# Minibinder design against a Bacteroidota adenine-specific DNA methyltransferase

Target sequence: MKMKDQVSLNKRIEQFLLENKLSEKTLSPEEIEFIQTYEGSGGQASKGATGEGLLHEFYTPDYVVELLWELAKRFGYDGGNILEPSIATGRMLKYAPKEATCVGFEINAVSAEIARLTYPNAIIHKGFFETAFLEAPRFTKRIQKGITWIKEYPFSLVIGNPPYGKYKNAYSSYFPSPAMAQIEMFFIYYGLLLLKSGGLLIYVISSNFLRNGNTYDKAKLEIEKIAVIEDAYRLPPVFKSSQVPVDIIVLRKK

Starting binder: MVEIILDYDDSDESLERARRKLSRELGGDISKEAVIRFLRSRGGRFRFIYRILDDERLEEILNR

Predicted complex (target, then binder):
Amino acid sequence: MKMKDQVSLNKRIEQFLLENKLSEKTLSPEEIEFIQTYEGSGGQASKGATGEGLLHEFYTPDYVVELLWELAKRFGYDGGNILEPSIATGRMLKYAPKEATCVGFEINAVSAEIARLTYPNAIIHKGFFETAFLEAPRFTKRIQKGITWIKEYPFSLVIGNPPYGKYKNAYSSYFPSPAMAQIEMFFIYYGLLLLKSGGLLIYVISSNFLRNGNTYDKAKLEIEKIAVIEDAYRLPPVFKSSQVPVDIIVLRKK
Amino acid sequence: MVEIILDYDDSDESLERARRKLSRELGGDISKEAVIRFLRSRGGRFRFIYRILDDERLEEILNR
Repeated sequence: MKMKDQVSLNKRIEQFLLENKLSEKTLSPEEIEFIQTYEGSGGQASKGATGEGLLHEFYTPDYVVELLWELAKRFGYDGGNILEPSIATGRMLKYAPKEATCVGFEINAVSAEIARLTYPNAIIHKGFFETAFLEAPRFTKRIQKGITWIKEYPFSLVIGNPPYGKYKNAYSSYFPSPAMAQIEMFFIYYGLLLLKSGGLLIYVISSNFLRNGNTYDKAKLEIEKIAVIEDAYRLPPVFKSSQVPVDIIVLRKK
Repeated sequence: MVEIILDYDDSDESLERARRKLSRELGGDISKEAVIRFLRSRGGRFRFIYRILDDERLEEILNR
């Protein structure tokens, strides 16, 4: 679909959601399929202390999602709590066990609403993943208040396709590791921190995790202190709008 | 599917063999140093398999 067509489709979906909120009706499967065609920008465009940067949310094709869940099962995921730290519209949850508790983070309000409508039992926090690690009561106009309820969940699985891209936001100074400047390294390390010992992290990630890169080597050293690599896969070009090489990584929390 | 199999233990010789194999198979595309660091963190004797997928519905959902 062309970019102009997607912008028009997104606007139609936004109008539908507004009208549905007023009517309070339960959505049909066809209506769920419709709103799931929404493609958010990742929500960076007018946010953050620096105000610059656009996070790229890549639509994860269903067969890639299916593979991630097959890997979760293969490496011993057995139905414990699930974290998706950049859940977007919730496509990653398609193959989650129905009885599992799923927690998600998403900064785009429209995407978060679609995820809630599609997966009403999931706990979708509209906010930055960073807020899971801020000490309360940290609050400014640029910094969302930290959340404390996340600590009540022992997670068995962190799964997702976290955003790629260069940005600097208002949260960066609150995290002690200077190596966490790249968003994907942050999502790996801090996702691992929420896992119980023996839990799994499975991401679609840029190839930077497994490539040489002076900027990221410090982050990789910190990650290896708390996790081991179980497996890795190089994906073919699966994203319609990107030529960036991507991998699936499977990490186990020590 | 192409499989890069790294059999290794804690010895420097074993890890260097793993590094050289990774370099040959990937032509420097993936950081062998980063992978070696993770292999060392596991300790003991292990086999690691890195897989390059070319599709066929992701290799029949990874040989289910």

All structures and outcomes here were computed, and none rests on a binding measurement.

## The binder's pairing strand and nearby loops

Step 1 combined R51→M and R57→Y. Binder R51 formed a salt bridge with target D231, contacted Y233 and paired its backbone with A232 and R234, while binder R57 lay against target Y63. Predicted binding was greatly reduced. No reliable complex emerged, possibly because the salt bridge was lost, though neither edit was tested alone.

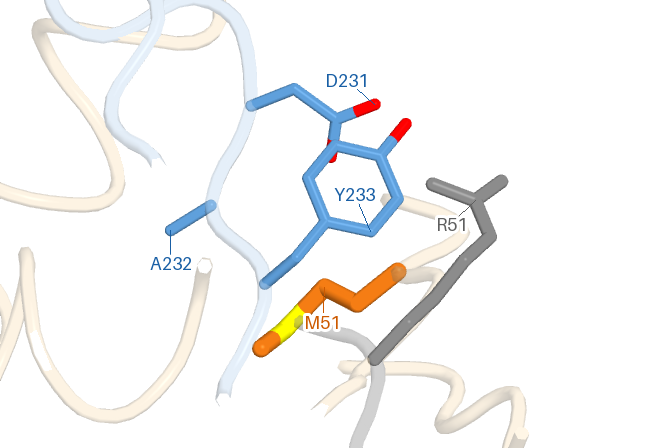
R51→M beside target D231, A232 and Y233, with the old side chain gray, the new one orange and target residues blue. Here and below, any dashes link polar atoms that lie close in one sampled model; the text follows the consensus of the predictions, so the two can differ.

Step 2, D29→F, changed a loop residue that only grazed target R211. The variant underperformed the baseline, still the starting design, in silico. Its placement was uncertain, but an acid may suit the positive R211 better than an aromatic ring does.

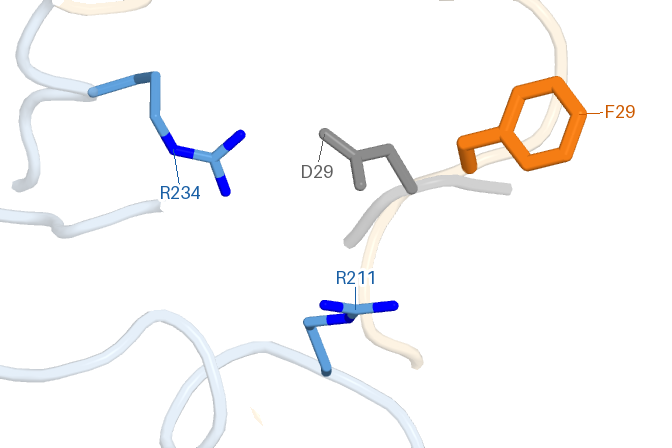
D29→F overlaid on the baseline pose, near target R211 and R234.

Step 3 paired A34→Q, where helix 2 met target K220, with R51→Y, opposite target D231 and Y233. Together they were predicted to be very harmful, and no dependable pose was found. Both replacements of R51 removed its charge, a plausible common cause that the accompanying edits left unproven.

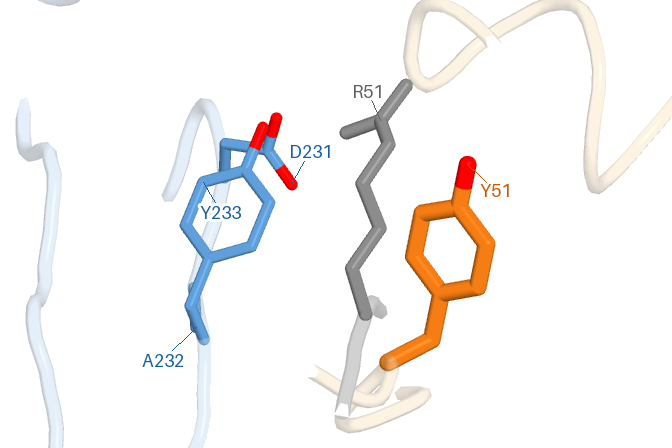
R51→Y with target D231, A232 and Y233.

Step 4 made L58→W at a loop residue nestled among target Y63, V64, L67, L235 and P236. Predicted binding was sharply reduced. The binder could not be placed reliably, perhaps because tryptophan was too bulky for this hydrophobic pocket.

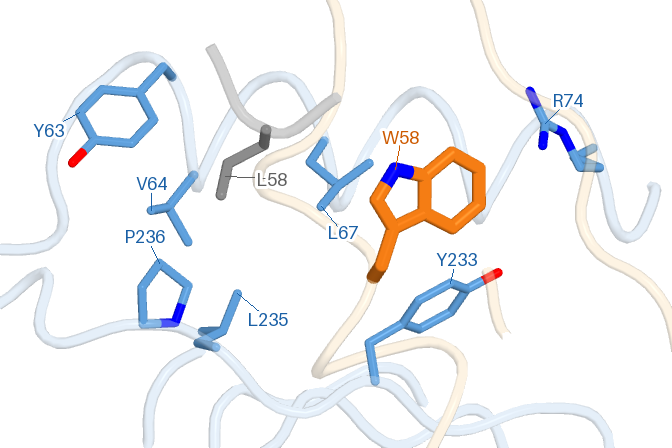
L58→W overlaid on the baseline pose among target Y63, V64, L67, L235 and P236.

Step 5, Y50→F, removed the hydroxyl from a strand residue that touched target L210, A232, Y233 and R234 and hydrogen-bonded to D247. The variant outperformed the baseline in silico and replaced it. F50 kept the packing without the hydrogen bond, and binder S31 gained one to target D217. The ring's fit apparently mattered more than its polar tip.

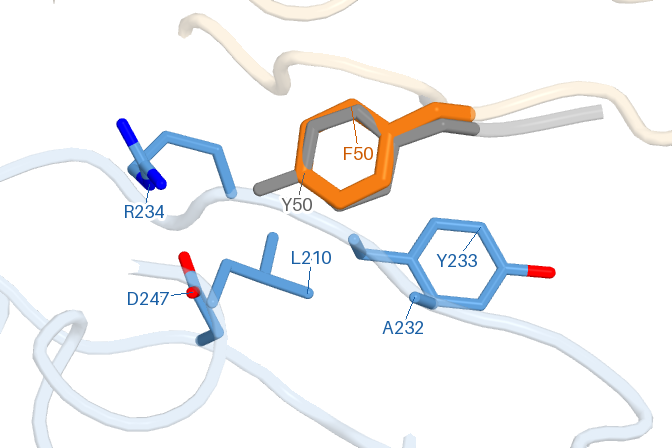
Y50→F with target L210, A232, Y233, R234 and D247.

Step 6 introduced F46→R at a loop position with no lasting target contact. Predicted binding improved, and the edit was kept. R46 also stayed clear of the target, but binder R45 took over from R42 in a salt bridge with target E230, and binder F48 reached target A232. The benefit may have come indirectly, through a shift in the loop.

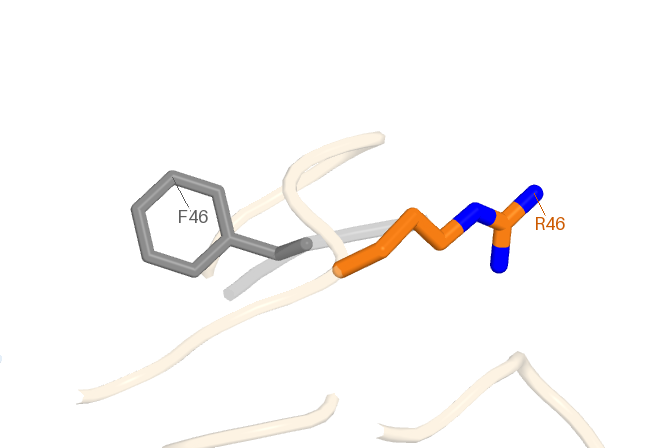
F46→R, with no target residue near enough to show.

## Helix 2 and the adjoining strand

Step 7 joined E33→H with F50→E. Binder E33 sat against the like-charged target D217, and F50 covered the patch around target L210 and Y233. The pair underperformed badly in silico, yielding no trustworthy complex. Burying a charge in place of the ring, near acidic target D247, was a likely cause, although H33 may have contributed.

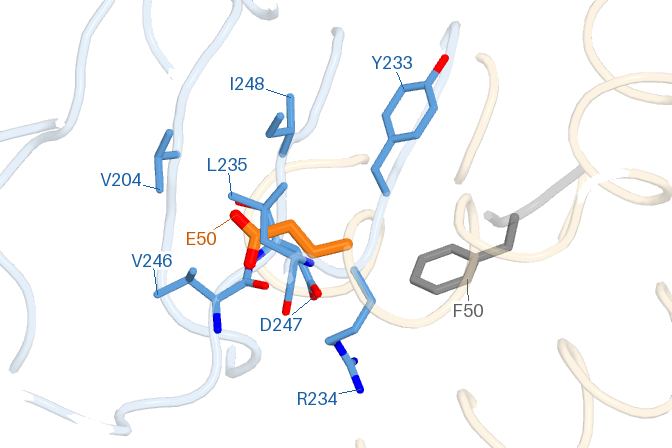
F50→E overlaid on the baseline pose, near target Y233, R234 and D247.

Step 8 made A34→L and E56→P. Binder A34 now touched target L210 and K220, whereas loop residue E56 had no consistent partner. The combination was predicted to be helpful and became the baseline. L34 additionally reached target F209, binder D29 gained a backbone hydrogen bond to target N212, and P56 remained off the interface. Either fuller packing or a stiffer loop could have been responsible.

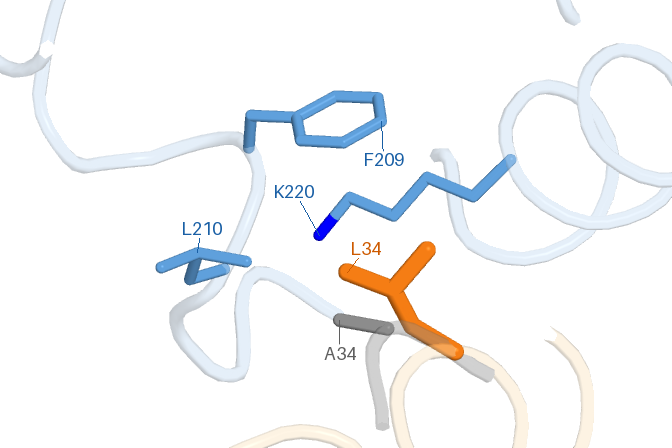
A34→L with target F209, L210 and K220.

Step 9, R42→K, altered a loop residue that rested on target V228 and I229 and hydrogen-bonded to the I229 backbone. Predicted binding was reduced. K42 formed a salt bridge with target E230, while binder R45 lost its own. Lysine seemingly competed for that acid instead of reproducing arginine's hold on the backbone.

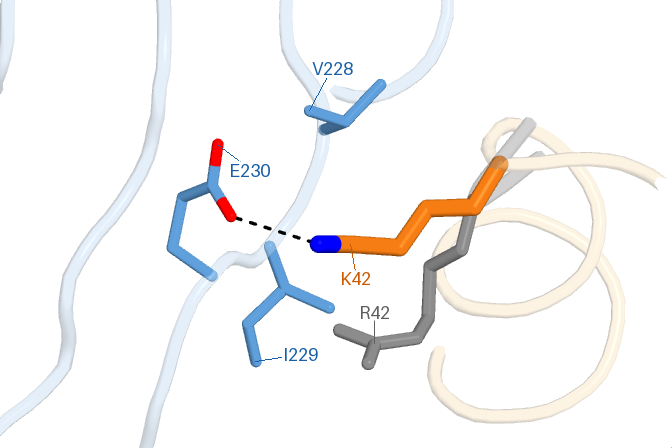
R42→K with target V228, I229 and E230.

Step 10 tried I49→H at a strand position that only brushed target D231 and A232. The edit was predicted to be harmful. Histidine made the same marginal contacts, so the interface offered no explanation.

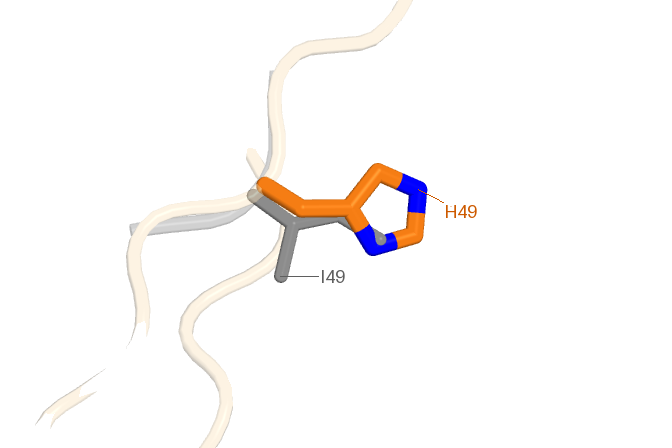
I49→H, with no target residue within drawing distance.

## The binder's C-terminal segment and helices

Step 11 combined S41→K, in helix 2 and barely reaching target E224 and V228, with I61→H, at a loop residue lying on target E66, L67 and E70. Predicted binding was strongly reduced, with no convincing pose. A polar ring may have covered L67 poorly, but the effects of the edits could not be separated.

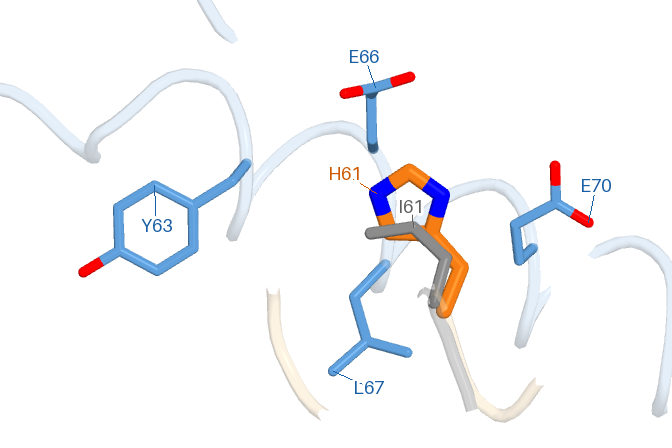
I61→H with target Y63, E66, L67 and E70.

Step 12 made R45→I and L62→E. Binder R45 paired with target E230, while L62 touched target L67 and Y233 and hydrogen-bonded through its backbone to R74. The variant heavily underperformed in silico and had no well-defined placement. Losing the salt bridge, putting a charge against a hydrophobic surface, or both could account for this.

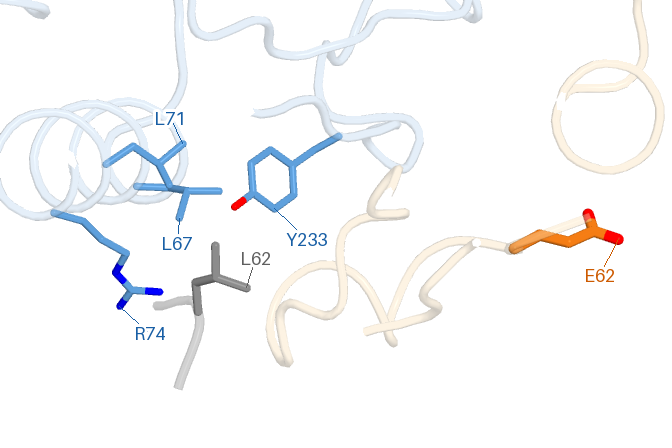
L62→E overlaid on the baseline pose among target L67, L71, R74 and Y233.

Step 13, D55→Y, replaced a loop residue in faint contact with target Y63 and P236. It was predicted to be very harmful. No reliable complex resulted, which such light contacts did not explain. The aspartate may have helped shape the binder's own loop.

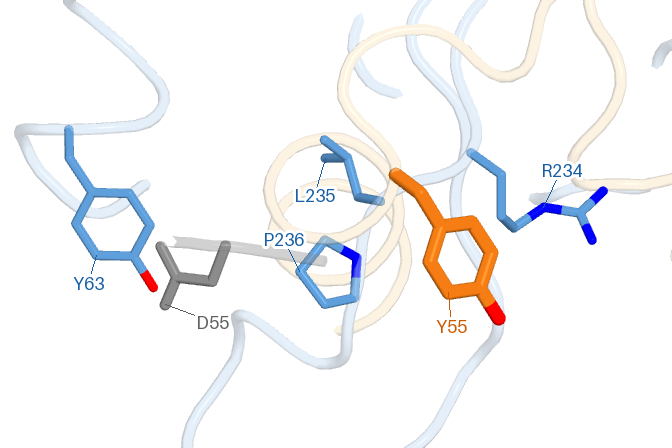
D55→Y overlaid on the baseline pose, near target Y63 and P236.

Step 14 coupled R19→W, in helix 1 and off the interface, with L62→V, against target L67 and Y233. Predicted binding improved, and both edits were carried forward. V62 preserved leucine's contacts, and W19 found no steady partner. Elsewhere, binder D29 and R37 gained salt bridges to target R211 and E224, respectively, and binder F38 exchanged target I223 for L251. A small repositioning may have helped, but neither edit could be credited alone.

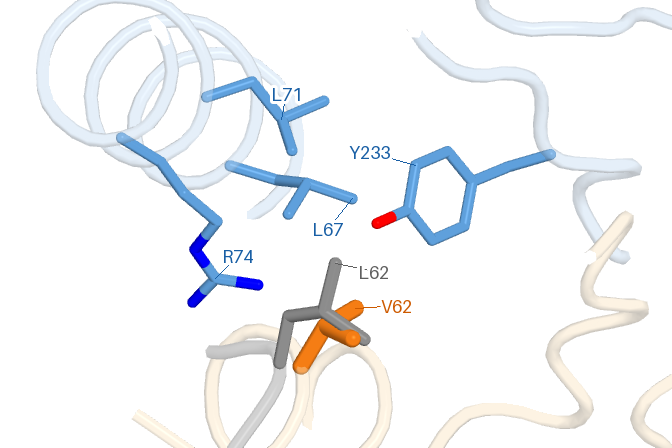
L62→V with target L67, L71, R74 and Y233.

Step 15 brought together L53→I and D55→F. Binder strand residue L53 leaned on target Y233 and paired its backbone with R234, while D55 skimmed target Y63 and P236. Predicted binding was greatly reduced, and the pose was uncertain. The resemblance to step 13 suggested that an aromatic ring was a poor substitute for D55, without clearing I53.

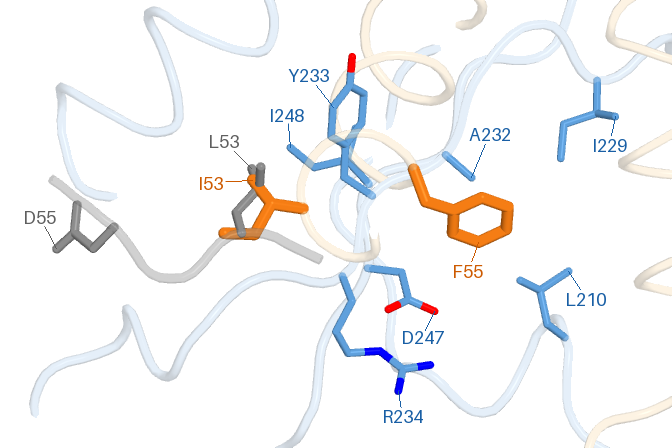
L53→I and D55→F, with target residues including A232, Y233 and R234.

Step 16, L34→V, shortened the helix 2 side chain touching target F209, L210 and K220. Predicted binding was essentially unchanged, and the baseline kept leucine. V34 contacted target D217 and K220, suggesting that reaching F209 and L210 from this position was dispensable.

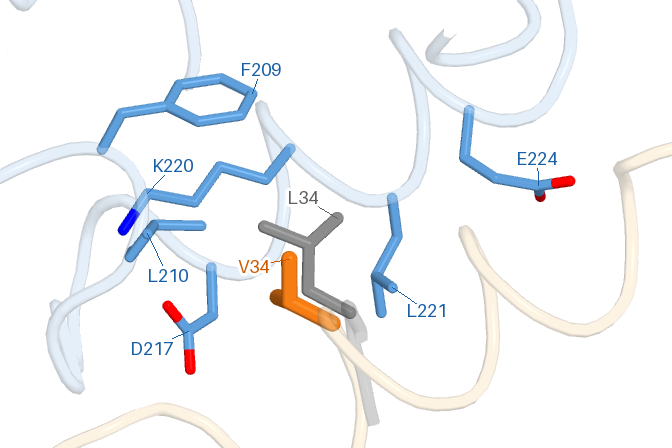
L34→V with target F209, L210, D217 and K220.

## The whole interface

The best design came from step 14 and far outperformed the start in silico. It carried R19→W, A34→L, F46→R, Y50→F, E56→P and L62→V.

Final binder: MVEIILDYDDSDESLERAWRKLSRELGGDISKELVIRFLRSRGGRRRFIFRILDDPRLEEIVNR

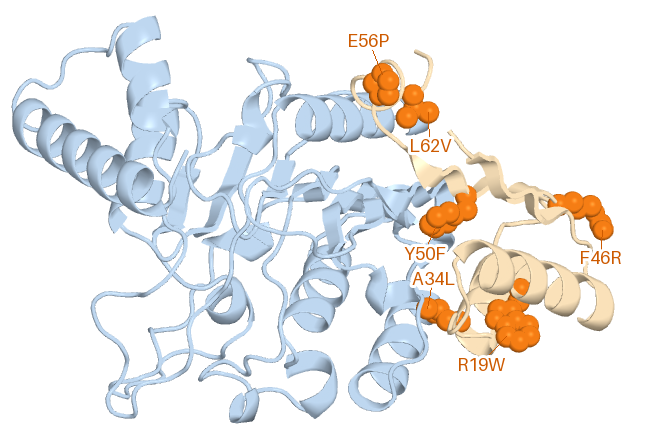
The final complex, with the target pale blue, the binder pale orange and the changed side chains as orange spheres.

The predictions favored a binder strand paired with target A232 and R234 through the backbones of R51 and L53. Phenylalanine suited binder position 50, and a positive side chain at 51 appeared to suit target D231.

On one flank, binder I30, F38 and leucine or valine at 34 covered the surface around target F209, L210 and K220. The preferred polar residues were aspartate at 29 facing target R211, and arginines at 37, 42 and 45 facing target E224, the I229 backbone and E230. On the other flank, moderately sized aliphatic residues at binder positions 58, 61 and 62 fitted around target L67.

The predictions argued directly against binder F29, K42, H49, Y55 and W58. Less certainly, since the evidence came from paired edits, they disfavored acids at 50 or 62, histidine at 61, and removing the positive charge at 45 or 51.